# Pairing with the strand edges of CcmA

The edge of a β-strand poses an awkward chemical problem. Its backbone amides and carbonyls can already hydrogen-bond with water, so a binder has to replace that water with well-aligned partners while fitting its side chains among a mix of greasy and charged neighbours. Here the strands belonged to the cell shape determination protein CcmA from Roseobacteraceae, whose sequence below may represent one domain. Nothing was made or tested in a lab: all structures and binding outcomes were computed.

Target sequence: MADYKTSSSPSAPSQTERKRSTFADDLRIEGNITCEGILEFGGQLTGDLTADAVVLTPTARVKGSVRARQLTIEGKLEGDVTAMHVSIKTGARVMASVAYDRLDIASGAQVEGAYSRVDAGKFKL

Starting binder: EIYLIIYIKLDADGNFYFRIIDEDDGTVFGIDVKDELYNDDYYEEEYEAPDGSTRYLRVEYEYDEEEDVSYLYFYLNGELELDITLIN

This is the structural model for those sequences.
Amino acid sequence: MADYKTSSSPSAPSQTERKRSTFADDLRIEGNITCEGILEFGGQLTGDLTADAVVLTPTARVKGSVRARQLTIEGKLEGDVTAMHVSIKTGARVMASVAYDRLDIASGAQVEGAYSRVDAGKFKL
Amino acid sequence: EIYLIIYIKLDADGNFYFRIIDEDDGTVFGIDVKDELYNDDYYEEEYEAPDGSTRYLRVEYEYDEEEDVSYLYFYLNGELELDITLIN
């Protein structure tokens, strides 16, 4: 993680700790959310969302752009996604253009949109 | 460099539709592969892109009975461009 340099410090195997931010289902946000760790979002967002791992819980309603290394969608998303791994779960409704490296879609999900390969060599948050 | 875009629609009744779009020069090649995969586990098409080059599209469908998971693989000119895992 941030401690990775090849010559100046010893690098023991270290546990990368990601902070977790959890947003309940009654939250309404117009704007952008950026975090470095895990974001569990259950409210309503109009705007952009960036995190290392994003979970849109069943109550989530997001309109905008989502950028993450890992994105799990159990709720509703409209707009655009750029992520390395996208998992669309049962009950999700995803009306979005999605750029991905790995994609799984569960039975019972509803999706519509354009899907394409993310350029993994150029992906950054 | 050649990119594919797959238009996907999965509706509430479980109908799963694909349209394949070659984005190389902004031209759309609408290929509906829904009906072609039900019987043969694959779909192939040779076509000419707007720049005159010949392109080979192959879509493979694979069902893993043990995990109850299906895999879709989209190849262009022999190279895997996209894959989708369908979890039942």
């Amino acid at each position: 993680m941030a401690d990775y340099k090849t010559s100046s410090s010893p690098s023991a195997p270290s546990q990368t700790e990601r902070k977790r931010s959890t947003f309940a289902d009654d939250l309404r946000i117009e704007g952008n959310i950026t975090c470095e760790g895990i974001l569990e979002f259950g409210g309503q967002l109009t705007g952009d969302l960036t995190a290392d791992a994003v979970v849109l819980t069943p109550t989530a309603r997001v309109k905008g752009s989502v950028r993450a290394r890992q994105l799990t969608i159990e709720g509703k998303l409209e707009g655009d996604v750029t992520a390395m791994h996208v998992s669309i779960k049962t009950g999700a409704r995803v009306m979005a253009s999605v750029a991905y490296d790995r994609l799984d879609i569960a039975s019972g999900a509803q999706v519509e949109g354009a899907y394409s390969r993310v350029d993994a060599g150029k992906f950054k948050l | 460099e050649i990119y594919l875009i797959i238009y996907i629609k999965l509706d509430a009744d479980g109908n799963f539709y694909f349209r394949i779009i070659d984005e190389d020069d902004g031209t759309v090649f609408g290929i509906d592969v829904k009906d072609e995969l039900y019987n043969d586990d694959y779909y192939e098409e040779e076509y000419e892109a707007p720049d005159g080059s010949t392109r080979y599209l192959r879509v493979e469908y694979e069902y893993d009975e043990e995990e109850d998971v299906s895999y879709l693989y989209f190849y262009l000119n022999g190279e895997l461009e996209l894959d989708i895992t369908l979890i039942n």

The 88-residue minibinder met the target with two strands. Strand 1 paired with the backbone of target V111, G113 and Y115, while strand 7 hydrogen-bonded with target Y100, L103, I105 and S107. All mutations were in the binder, and residues numbered 100 or higher belong to the target. A script chose the mutations, and each candidate was built on and compared with the reference, the best design so far.

## Side chains along strands 1 and 7

In the Y7Q and A12E candidate, predicted recognition of the target was poorer. Y7 had hydrogen-bonded to target E112 and rested against both E112 and G113, whereas glutamine only grazed G113 and A114. Loop position 12 kept its contact with Q110. Losing the tyrosine's broad ring and hydroxyl was the likelier cause, although the mutations were not separated.

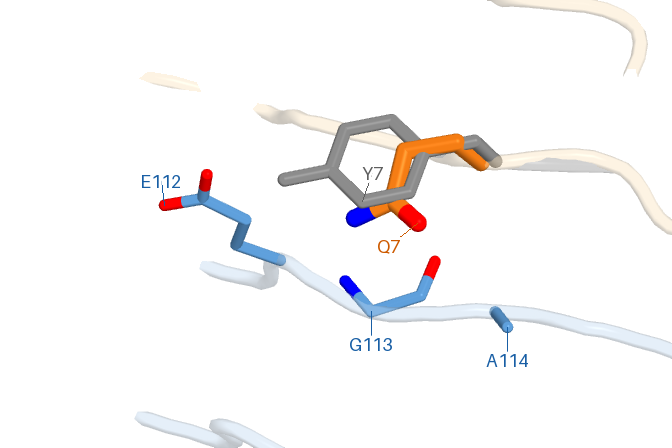
Y7Q beside target E112, G113 and A114, with the old side chain in gray, the new one in orange and target residues in blue. In every panel, a dashed line is a polar contact in that particular model; the text counts only contacts that most of the models share.

With I5Y and A12D, binding was expected to decrease relative to the reference. I5 had leaned on target A114, but tyrosine merely brushed Y115, and aspartate at 12 retained little of alanine's contact with Q110. Either loosening could have mattered.

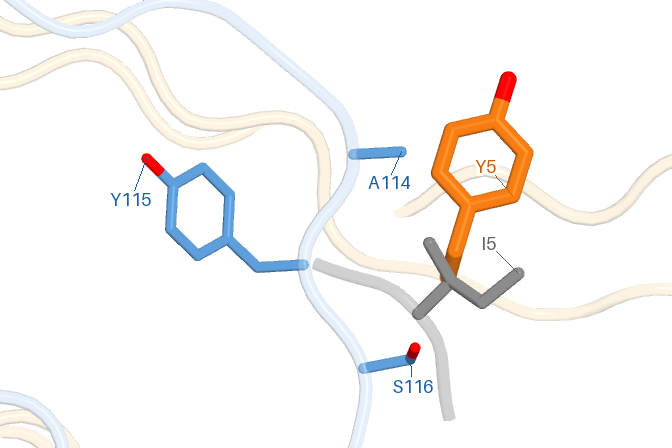
I5Y near target A114, Y115 and S116.

D83F with L86W seemed to hurt modelled binding. Position 83 kept its backbone hydrogen bond to target Y100, but phenylalanine could not replace aspartate's salt bridge with R117. Tryptophan at 86 reached beyond I105 to A106 and S107, yet that wider contact did not make the pair an improvement.

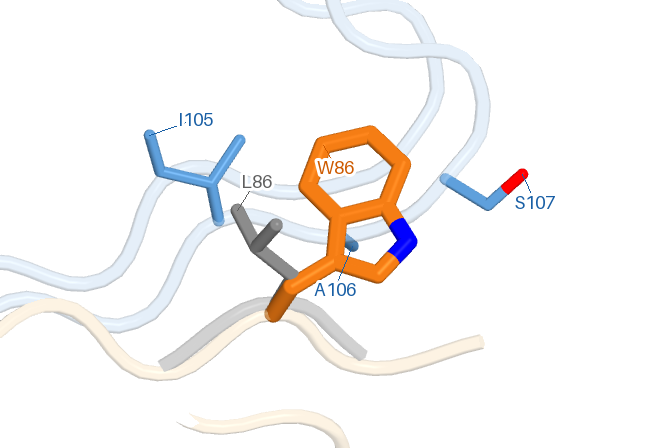
L86W alongside target I105, A106 and S107.

Carrying I5F and I87F, the binder was predicted to bind far worse than the reference. F5 still met target A114 and added S116. F87 preserved the contact with D104 and the backbone bonds to I105 and S107. The contacts did not explain the drop, though both mutations removed a β-branched side chain, a shape that generally favours strands.

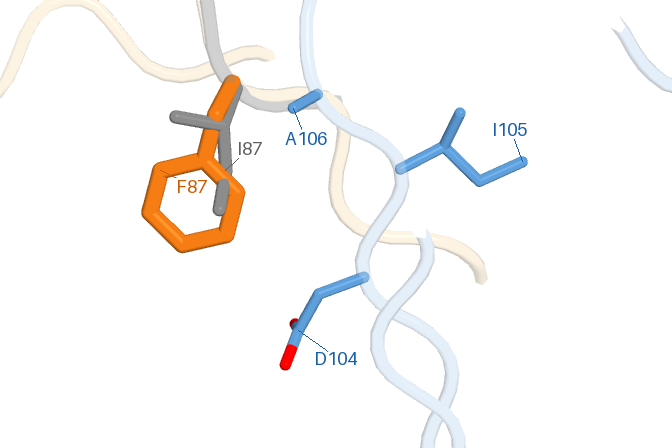
I87F with target D104, I105 and A106.

In the L86W and I87W candidate, computed recognition was far poorer. W86 touched target I105 as leucine had, while W87 kept the backbone pairing but lost contact with D104. Adjacent indole rings may have been too bulky for this stretch. The starting design remained the reference.

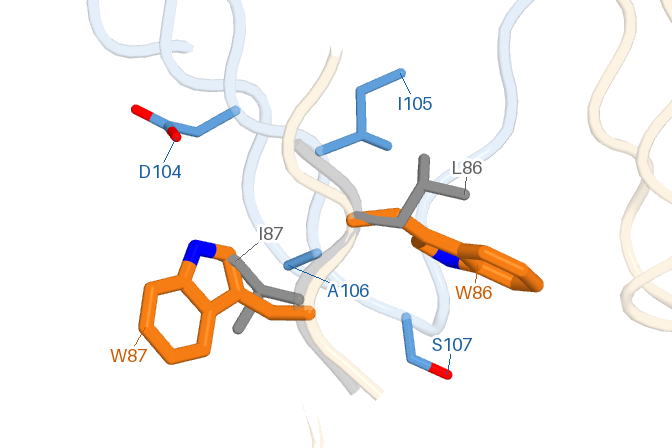
L86W and I87W opposite target D104, I105, A106 and S107.

## Behind the contact surface

Once G30D and D32N were introduced, binding was expected to stay about level with the reference. Both positions lay in strand 3, with no lasting target contact before or after. The mutations, which in effect moved a negative charge along the strand, were not kept.

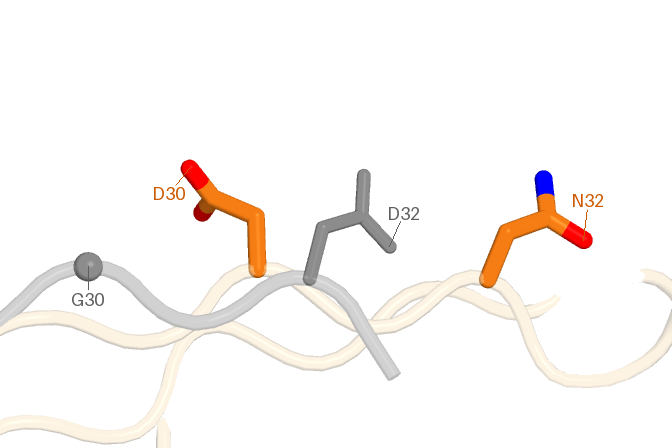
G30D and D32N, with the old binder laid onto the new pose and no target residue close enough to draw.

E36M with D40G seemed to help predicted binding. Neither position, 36 in helix 1 or 40 in a loop, held a consistent target contact in either form, so the contacts offered no explanation. Removing acidic side chains from an acid-rich binder might have eased repulsion, or glycine might have relaxed the loop. Both mutations were carried into the new reference.

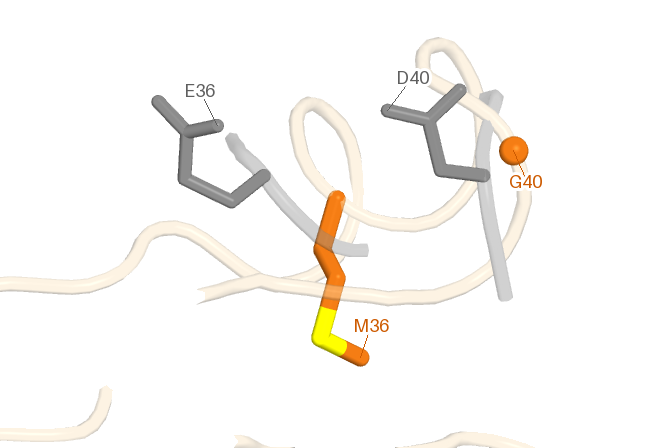
E36M and D40G, with no target residue within drawing range.

## The paired strands and their flanks

Carrying M36Y and L82F, the binder was modelled as binding far worse than this reference. Position 36 still made no sustained contact. In strand 7, F82 met target Y100, S116 and R117 just as leucine had, but neighbouring D83 lost its salt bridge to R117. The rigid ring may have disturbed that arginine, although a cost from Y36 could not be excluded.

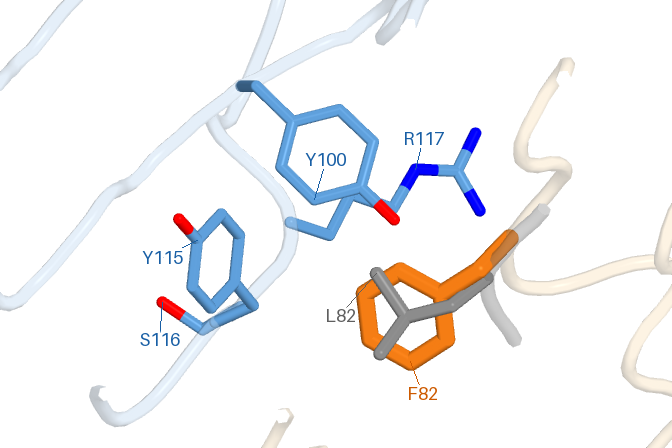
L82F among target Y100, Y115, S116 and R117.

In the I6R and I8V candidate, predicted recognition was poorer. Both strand 1 positions kept their backbone bonds, but the shorter V8 lost target V111 while still touching Y115. Elsewhere, binder L82 gained contact with Y115 and E81 lost its backbone bond to R117. Thinner hydrophobic packing at 8 or the new charge at 6 could have been responsible.

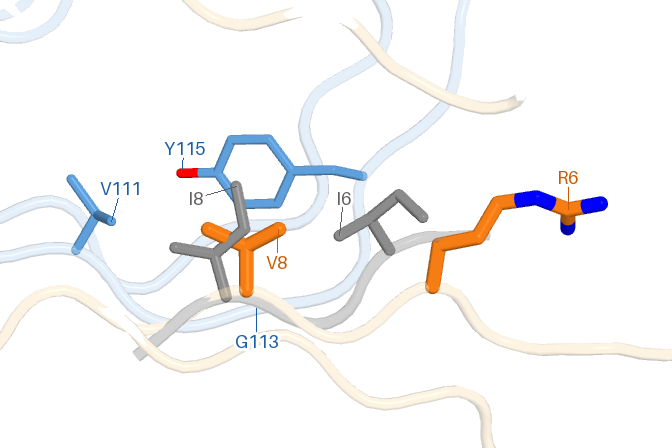
I6R and I8V facing target V111, G113 and Y115.

With L4V and N88V, binding was expected to fall below that of the reference. L4 in strand 1 had skimmed target Y115 and S116, and valine lost even that. The terminal residue 88 only brushed S107 in either form, and binder L82 gained contact with Y115. These small shifts gave no clear reason for the decline.

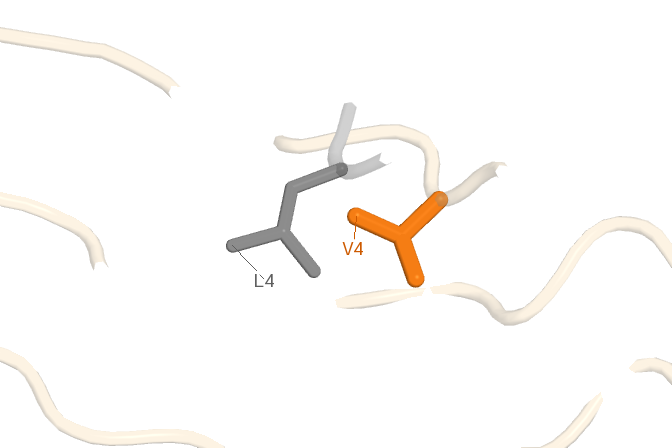
L4V, with no target residue near enough to be shown.

I21V with L86R seemed to hurt computed binding badly. Position 21, in strand 2, had no regular contact before or after. L86 had lain against target I105, whereas arginine barely reached I105 and S107, and binder I5 also lost A114. A charged side chain was plausibly a poor partner for the target's isoleucine.

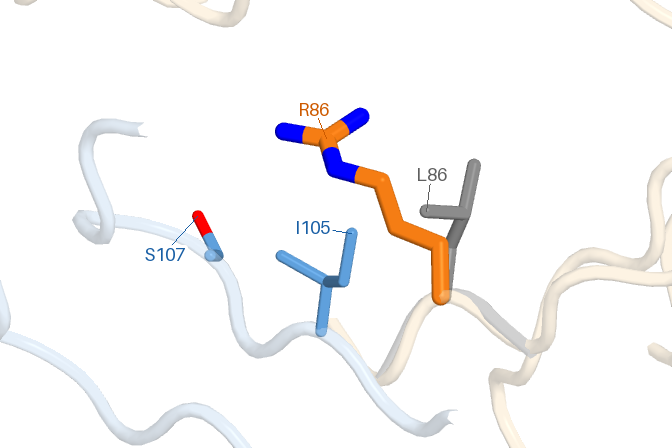
L86R beside target I105 and S107.

## Strand 1 opposite target V111 to Y115

Carrying I6V and K9Y, the binder was predicted to bind better than the reference. V6 kept the backbone bond to target Y115, and Y9 lay against E112 as lysine had. On strand 7, I87 shifted its contact from D104 to A106. Valine and tyrosine both suit β-strands, and the ring may have offered E112 a broader surface, but neither mutation could be credited alone. Both joined the reference.

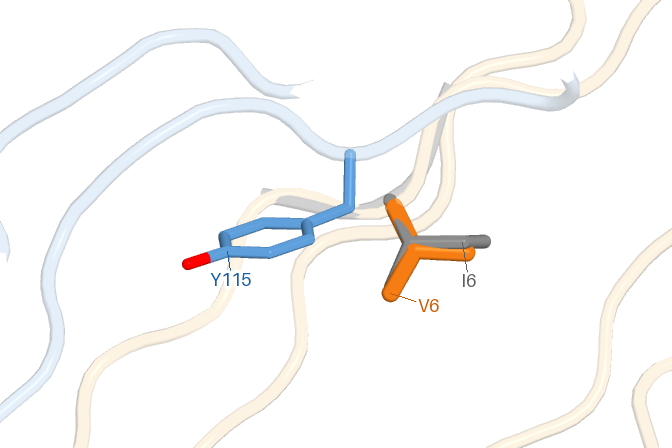
I6V next to target Y115.

In the Y7I and I8Y candidate, modelled recognition was far poorer. Y7 had engaged target E112, G113 and A114, while I8 had bonded to the G113 backbone and nestled against V111 and Y115. Neither replacement held on to the target. Binder Y9, L10 and A12 also lost their links to E112, V111 and Q110 respectively, suggesting that much of the strand had peeled away.

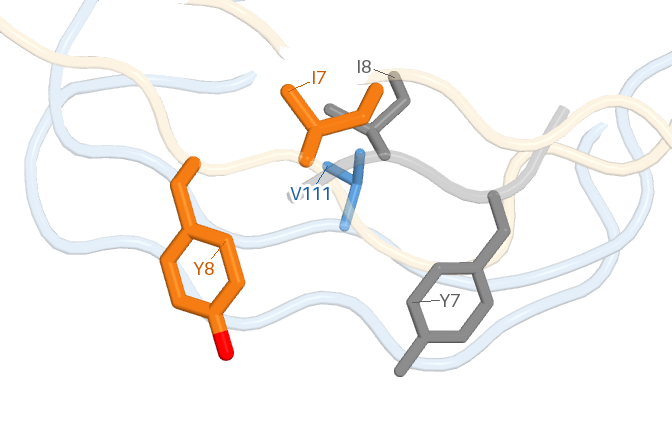
Y7I and I8Y near target V111, with the old binder laid onto the new pose.

Once L4G and V6A were introduced, binding was expected to decrease sharply. G4 still grazed target Y115 and A6 kept its backbone bond there, but binder Y7 lost A114 and I8 lost V111. L82 gained Y115, and I87 moved from A106 back to D104. Glycine and alanine are weak strand formers, so the mutations may have undermined the support for their neighbours.

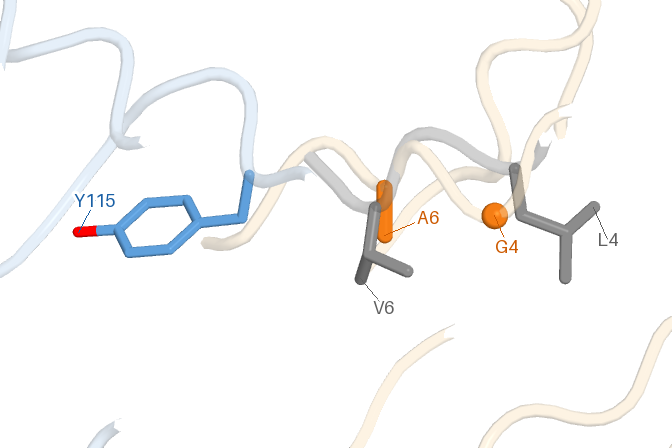
L4G and V6A beside target Y115.

Y7R with D11L seemed to hurt predicted binding severely. Y7 had supplied its hydrogen bond and ring contacts around target E112, while D11 had only skimmed A109 and Q110. The mutant could not be placed reliably on the target, so its new contacts were unknown. Loss of the tyrosine was a reasonable suspect, given the earlier candidates that replaced it.

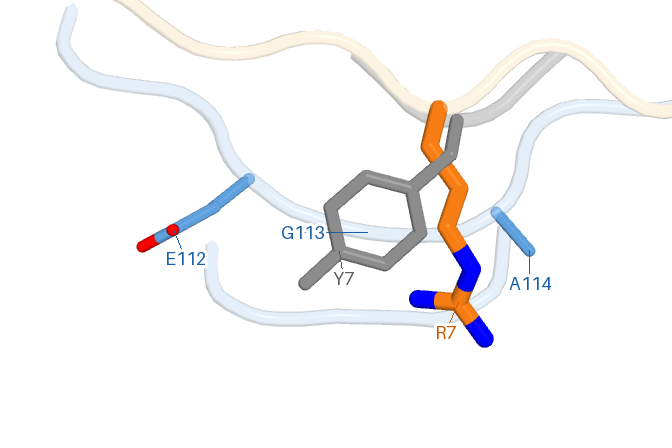
Y7R with target E112, G113 and A114.

## The backbone pairing from target L103 to V111

Carrying L10E and I87Y, the binder was predicted to bind far worse than the reference. L10 had paired with the backbone of target V111, and I87 with I105 and S107 while touching A106. No trustworthy arrangement of the new complex emerged. The added charge, the aromatic bulk or both might have disrupted the pairing.

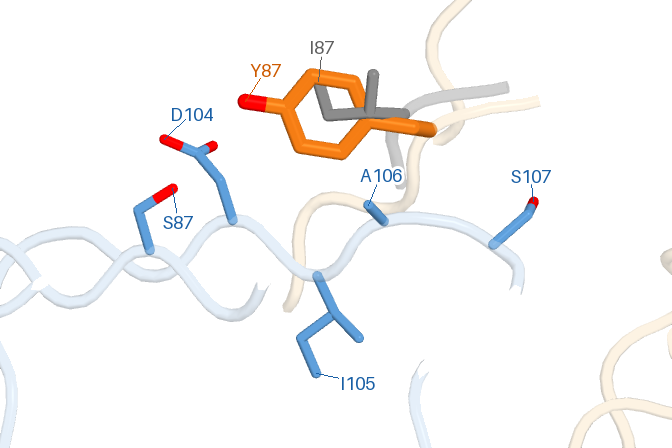
Binder mutation I87Y with the target's S87, D104, I105, A106 and S107.

In the E81D and T85V candidate, predicted recognition was intact, about equal to the reference. V85 preserved threonine's backbone bonds to target L103 and I105 and its contact with D104, suggesting that the hydroxyl was dispensable. D81 made a backbone bond to R117, which E81 had only brushed, and I87 regained D104. These strand 7 mutations were not kept.

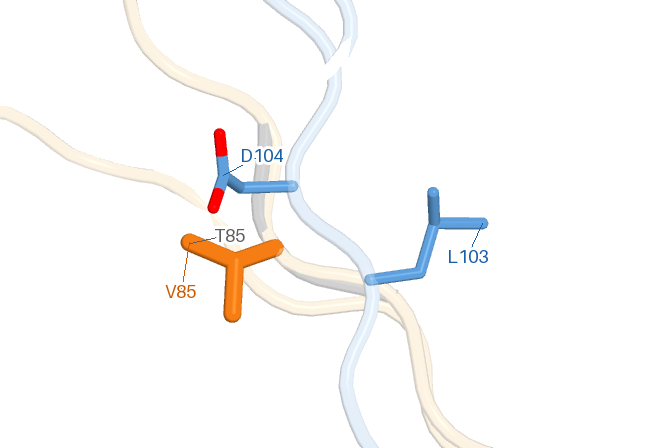
T85V beside target L103 and D104.

## The interface as a whole

The best design combined I6V, K9Y, E36M and D40G. It was predicted to bind far better than the starting binder, with a confidently modelled interface.

Final binder: EIYLIVYIYLDADGNFYFRIIDEDDGTVFGIDVKDMLYNGDYYEEEYEAPDGSTRYLRVEYEYDEEEDVSYLYFYLNGELELDITLIN

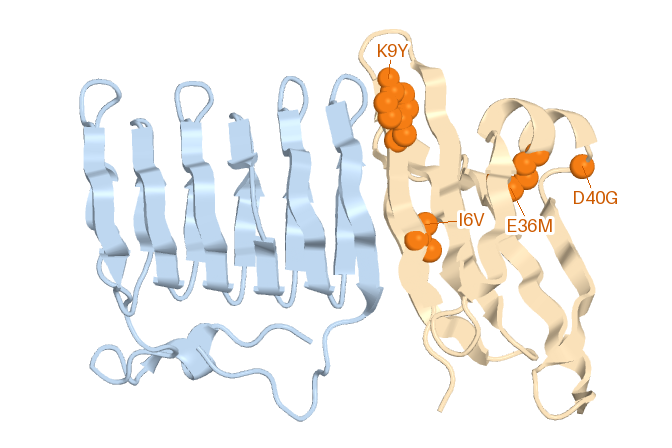
The final complex, with the target in pale blue, the binder in pale orange and side chains that differ from the start as orange spheres.

The predictions favoured a binder that kept both strands paired with CcmA, through backbone bonds at binder positions 6, 8 and 10 and at 83, 85 and 87. On strand 1, they favoured isoleucine at 5 against target A114, tyrosine at 7 hydrogen-bonded to E112, isoleucine at 8 spanning V111 and Y115, and leucine at 10, followed by a small alanine at 12 beside Q110. Valine at 6 and tyrosine at 9 helped as a pair, as did methionine at 36 and glycine at 40 away from the interface.

On strand 7, they favoured aliphatic side chains: L82 against target Y100, S116 and R117, and L86 and I87 near I105 and A106. I84, never varied, covered L103 and I105. Aspartate remained at 83, though its salt bridge was not among the final contacts, and position 85 appeared to accept threonine or valine.

Because every mutation came with a partner, the warnings were tentative for any single position. The predictions argued against aromatic rings at 5, 8, 82, 83, 86 or 87, charges at 6, 10, 12 or 86, replacing Y7, and trimming strand 1 down to glycine and alanine.